# An antibody Fv against the helical face of a four-helix bundle

An aspartate stands out on this target's helical surface: in the starting design, CDR-H1 both packs against it and hydrogen-bonds to it through the backbone. The target is a four-helix bundle protein from a Lentimicrobiaceae bacterium, possibly a single domain of it. All structures and binding changes here are predictions from a computational model, not observations.

Target sequence: MRNYRSYDFWKDSLILAKTIYQLTDSFPKYDAIINQMQRAAISIPSNIAEGSSRSSLNDFARYLEISIGSLYELETQIELSYMLKYINKTEYNDLIVNIQSIEKRLHSFIKKIRSIN

Starting Fv: VH: EVQLLESGGGLVQPGGSLRLSCAASGFMFSLFPLNWVRQAPGKGLEWVSSIYPSDDTIYYADSLKGRFTISRDNSKNTLYLQMNSLRAEDTAVYYCARLDDTDGNIWGQGTLVTVSS VL: QSVLTQPPSASGTPGQRVTISCTGTSSNLDEDDDVSWYQQLPGTAPKLLIYGNNKRPSGVPNRFSGSKSGTSASLAISGLRSEDFADYYCGTESLDDYAYVFGGGTRLEIK

A model of the two together, with the target as the first chain:
């Protein structure tokens, strides 16, 4: 049984998700990207937590890969939000840096898990 | 314009206490880990402590166990270092820094702490 | 407690190329750990020169370059200038233990 609450990437992904909810409050009302970004953001910590319940390390790693997929989706949506001018340059740069930091930590953790037999 | 500005340094007697502050501006403070780094006169850089966006994810250099406490106040964009039981070897310039492996990595100007009778 | 090893000094003449090494261990500088390089001019705070092993932030001239192979990283400075007199530090965040570690620093003299 894994303590997913102790993982720094779970904690940071939760802060990221909160930030995305706050960020999208300023977006044009009824824009479809709002719901898509919020869903992608929530999926990241949710799949880390769900994977932690799995008995096999391979299943755990597979759920962490779903979280990475959601990070890539969110990164793409941040790019688009910047192109649409929904977010400014500072917000764009900071969010990309934060997303990529979490990606890097998840990739490293998955590699560690998959190296264990 | 991204800035980190340290304050609270000064002269203090051995065994004393001092609280350093670091005011941050120009970036989304709550998304990033923050660090204290110190440099004794004529010596190299020594990492002291990190605090992650979740303020319960904290790391300290082994040499500083139990004497220093890092904290952050995201509502005030401020990082703190509480230093207790100060010793002469704690004499250093203390820097506030983002040590991200990105171009968002930035340092304050430092604040001098002198521990002397 | 982890330390990255750097030569304590290096020297060169204006126009020359020098390299500064940074050597870690598999526990603090493996293939997944990226290296940053910092320049500290006399009397000033450190400034980022290189991140992600080999990337330059805006405003850093292309005569500064970085590389990493295994547990070793290198900073190369080509076309040395008198203003390159400084201390140079490597640094990395170990993803395994989440501690940040610096090298001991290299003082570069321009002769």

Numbering runs sequentially along each chain rather than following an antibody scheme, and the aspartate is target D94. Each variant is built on and compared with the template, meaning the best design so far.

## The base of CDR-H3

VH L99E replaces a leucine that has no stable contact with the target. The mutation is predicted to diminish binding sharply, and the model cannot place the variant with confidence. The leucine may support the loop from within, where a charge would be hard to accommodate. The template stays as it is.

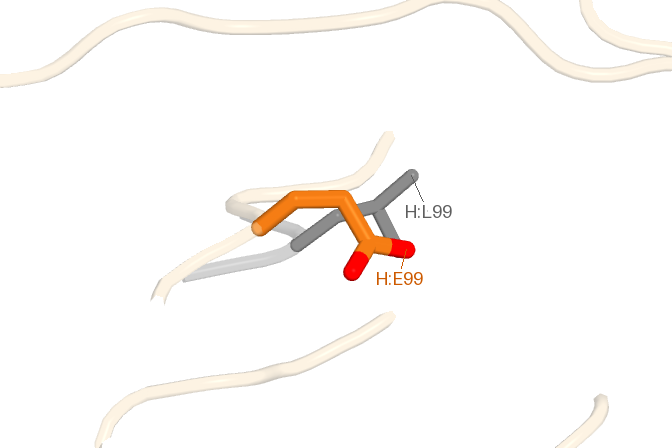
VH L99E, with the old side chain in gray and the new one in orange; target residues, blue in these close-ups, are too distant to appear here. Only one of the repeated predictions is pictured each time, with dashes for its possible hydrogen bonds; the discussion ignores those that don't recur across predictions.

## CDR-H1 and target D94

VH M28Y changes a methionine that packs against target E91 and D94 and makes the backbone hydrogen bond to D94. This variant is a poorer predicted binder and is dropped. It has no reliable pose, so any explanation is tentative, but a rigid ring may fit less well than a slim, flexible chain.

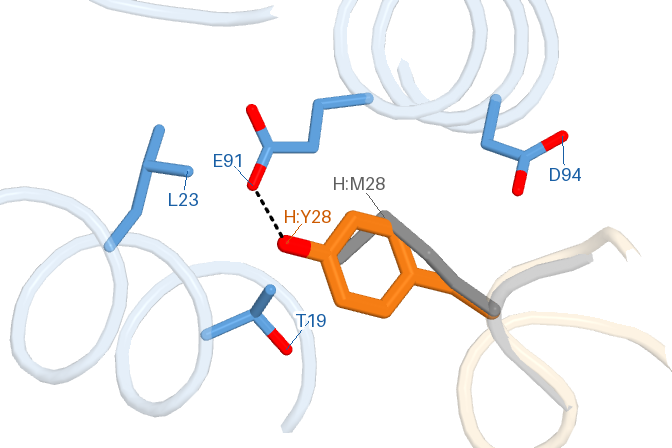
VH M28Y beside target T19, L23, E91 and D94.

VH F32R swaps out a phenylalanine lying against target D94 and V97. The variant is predicted to bind much more tightly and becomes the template. Arginine keeps both packing contacts and adds a salt bridge to D94. The likely advantage is that its hydrocarbon stem can stand in for the ring while its tip pairs with the carboxylate.

Contacts shift elsewhere too. VH S54 gains a backbone hydrogen bond to target D12, VH Y59 hydrogen-bonds to target D8, and VH D100 packs against target V97. The salt bridges from VH D56 to target K11 and from VL D34 to target K104 disappear, as does the packing of VL Y98 on target D8.

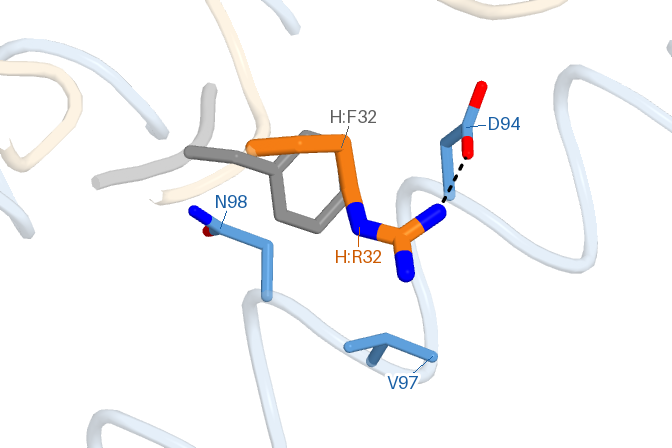
VH F32R with target D94, V97 and N98.

## CDR-H2 along target K11 and D12

VH D56M replaces an aspartate that now simply rests against target K11. The mutation is expected to hurt, so it is left behind. Methionine still packs on K11, while VH P53 loses contact with target I15. A nonpolar side chain may be a poorer neighbor for the charged lysine.

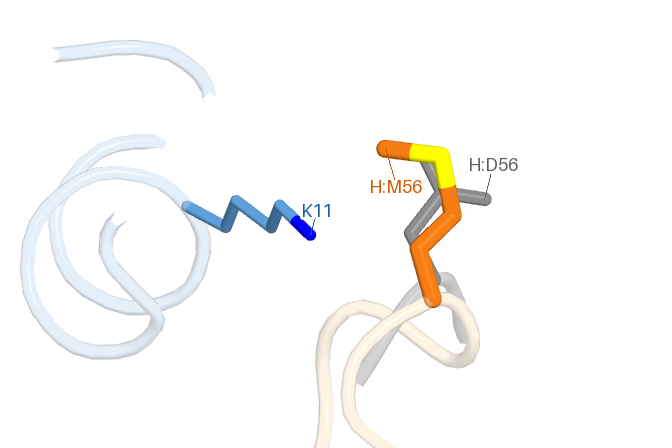
VH D56M next to target K11.

VH D56Y puts an aromatic ring in place of that same aspartate. It is a far poorer predicted binder and is also dropped. Tyrosine finds no lasting target contact, and VH P53 again loses target I15. The ring probably adds bulk where the target offers nothing to hold it.

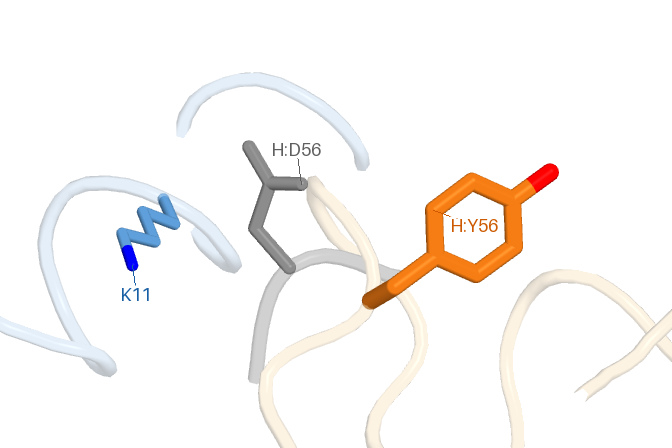
VH D56Y and target K11.

VH D56E lengthens the acid beside target K11 by one carbon. Predicted binding is essentially unchanged, and the template keeps its aspartate. Glutamate only grazes K11, which suggests that polar character matters more here than close packing.

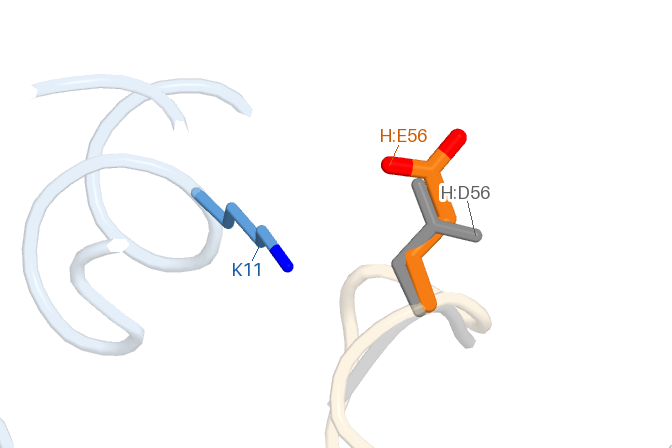
VH D56E shown with target K11.

VH P53H alters a proline that packs against target D12 and I15. This is expected to hurt badly and is not kept. No trustworthy pose emerges. Proline is compact and restricts the backbone, so histidine could either crowd the helix or loosen the loop.

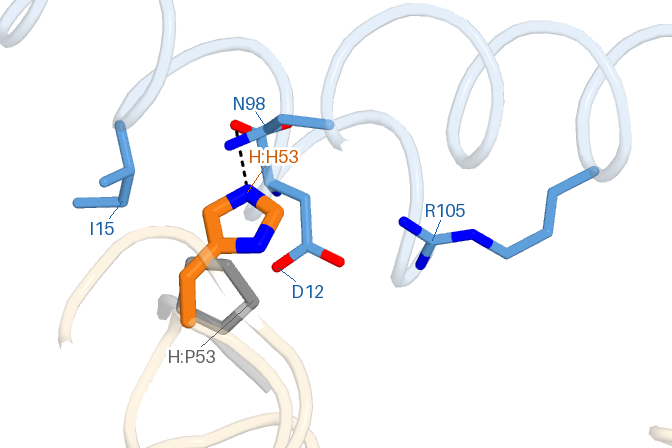
VH P53H among target D12, I15, N98 and R105.

## CDR-L3 and target K104

VL L95I changes the branching of a leucine that packs against target K104. The variant is predicted to bind about as well as the template, which retains leucine. Isoleucine makes the same contact, so the lysine's hydrocarbon stem seems to accept either shape.

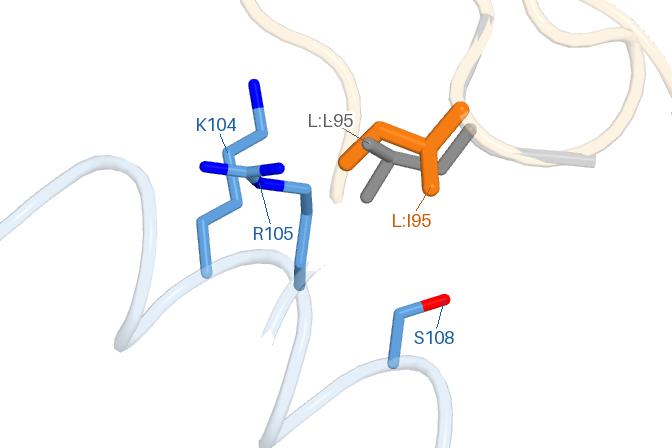
VL L95I near target K104, R105 and S108.

## CDR-H1 between the helices

VH M28R returns to the methionine that packs on target E91 and D94 and hydrogen-bonds to D94. The variant is predicted to bind far more weakly and is set aside. Arginine keeps both kinds of contact with D94 but loses E91, and it forms no salt bridge with either acid. The bridge from VH D56 to target K11 reappears without rescuing the design. Taken with the tyrosine result, this suggests that position 28 depends on methionine's slim, uncharged fit. Nearby acids do not guarantee that an arginine will help.

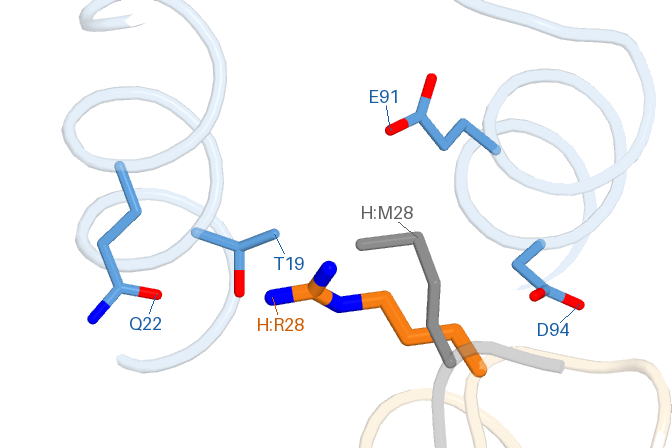
VH M28R with target T19, Q22, E91 and D94.

VH L31N replaces a leucine that touches target T19, D94, L95 and N98, with a backbone hydrogen bond to N98. The mutation is predicted to diminish binding greatly, and the leucine stays. The model settles on no dependable pose. A short, polar amide is probably a poor filler for this partly hydrophobic groove between helices.

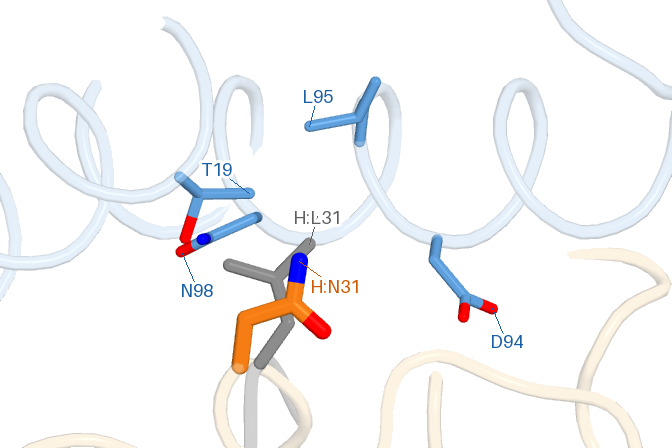
VH L31N amid target T19, D94, L95 and N98.

VH L31M puts a longer, unbranched side chain in place of the same groove leucine. It is a better predicted binder and takes over as the template, now VH L31M/F32R. Methionine keeps target T19 and N98, including the hydrogen bond, and trades D94 and L95 for L16. Reaching that leucine with a flexible nonpolar chain plausibly explains the gain. VH P53 loses target I15 here as well, so that loss alone is unlikely to explain the earlier setbacks at position 56.

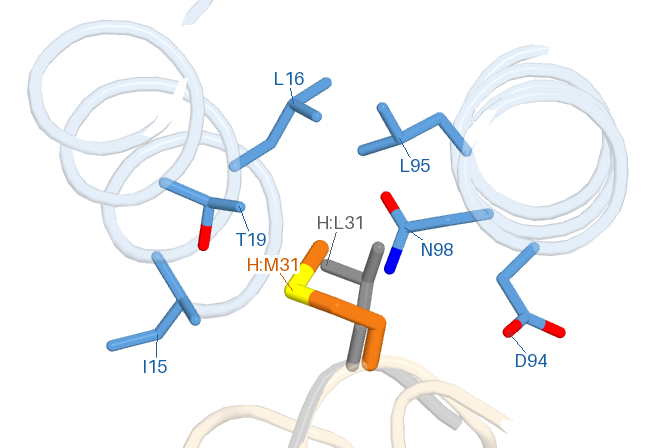
VH L31M surrounded by target I15, L16, T19, D94, L95 and N98.

VH P33I changes a proline with no persistent target contact. The mutation is predicted to boost binding substantially and joins the template. Isoleucine only brushes target S101, and the salt bridge from VL E31 to target K111 is lost, so the contacts do not explain the gain. A change in loop shape or internal packing is one possibility.

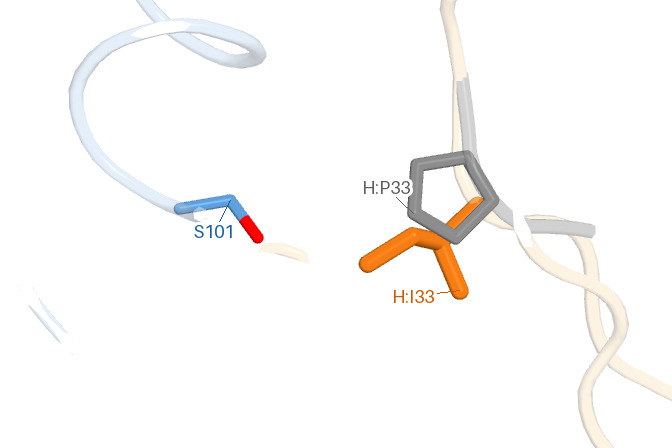
VH P33I near target S101.

## The tip of CDR-H2

VH S54D replaces a serine that packs on target K11 and hydrogen-bonds to target D12 through both backbone and side chain. The variant is predicted to bind more weakly and is not adopted. Aspartate keeps the K11 packing but loses the hydrogen bonds. It probably suffers from exchanging a hydroxyl donor for a negative charge beside another acid.

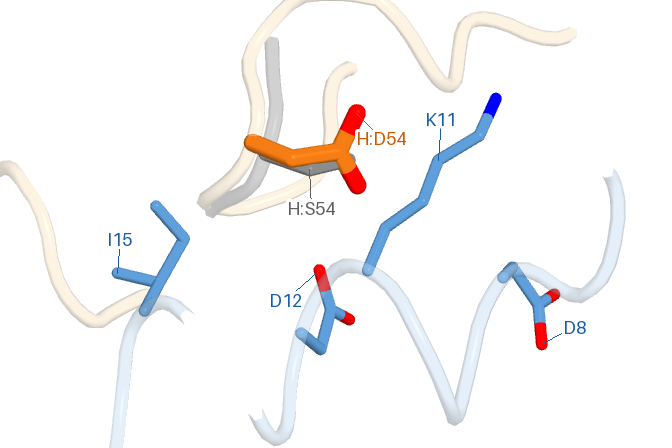
VH S54D with target D8, K11, D12 and I15.

VH D56N removes the charge from the aspartate resting on target K11. Predicted binding stays about level, so the template is unchanged. Asparagine makes only glancing contact with K11, and VL E31 regains its bridge to target K111. Across the substitutions at position 56, a modest polar side chain appears sufficient, charged or not.

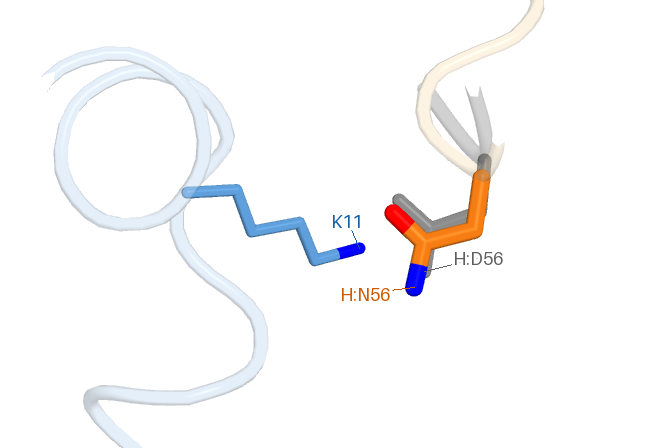
VH D56N beside target K11.

## The whole interface

The best design is VH L31M/F32R/P33I, with VL unchanged. It is predicted to bind much more tightly than the starting Fv, and its modelled interface is confident.

Final Fv: VH: EVQLLESGGGLVQPGGSLRLSCAASGFMFSMRILNWVRQAPGKGLEWVSSIYPSDDTIYYADSLKGRFTISRDNSKNTLYLQMNSLRAEDTAVYYCARLDDTDGNIWGQGTLVTVSS VL: QSVLTQPPSASGTPGQRVTISCTGTSSNLDEDDDVSWYQQLPGTAPKLLIYGNNKRPSGVPNRFSGSKSGTSASLAISGLRSEDFADYYCGTESLDDYAYVFGGGTRLEIK

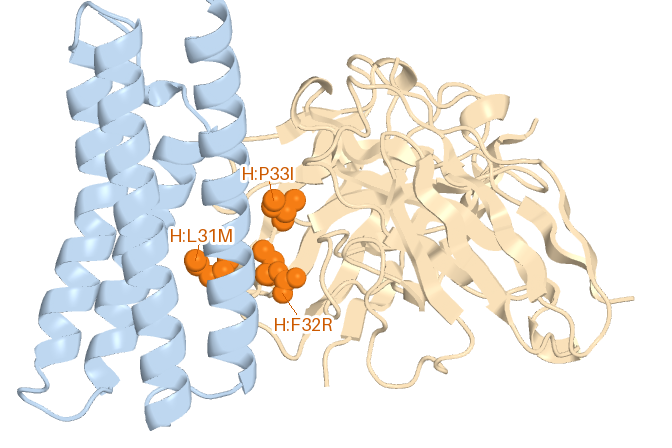
The final complex, with the target in pale blue, the Fv in pale orange and the side chains that differ from the start as orange spheres.

The predictions favor a binder anchored by CDR-H1. That means methionine at VH 28 against target E91, D94 and L95, methionine at VH 31 reaching target L16, and arginine at VH 32 pairing with target D94 while covering V97. Isoleucine is favored over proline at VH 33, for reasons that remain unclear.

In CDR-H2, they favor keeping VH P53 and the hydrogen-bonding VH S54 against target D12, with a modest polar residue at VH 56. Leucine or isoleucine serves at VL 95. VL D32, E93 and D96 pair with target K111, K104 and K112 respectively, although no variant tests those acids.

The changes to avoid, by these predictions, are tyrosine or arginine at VH 28, asparagine at VH 31, histidine at VH 53, methionine or tyrosine at VH 56, and a new acid at VH 54 or VH 99.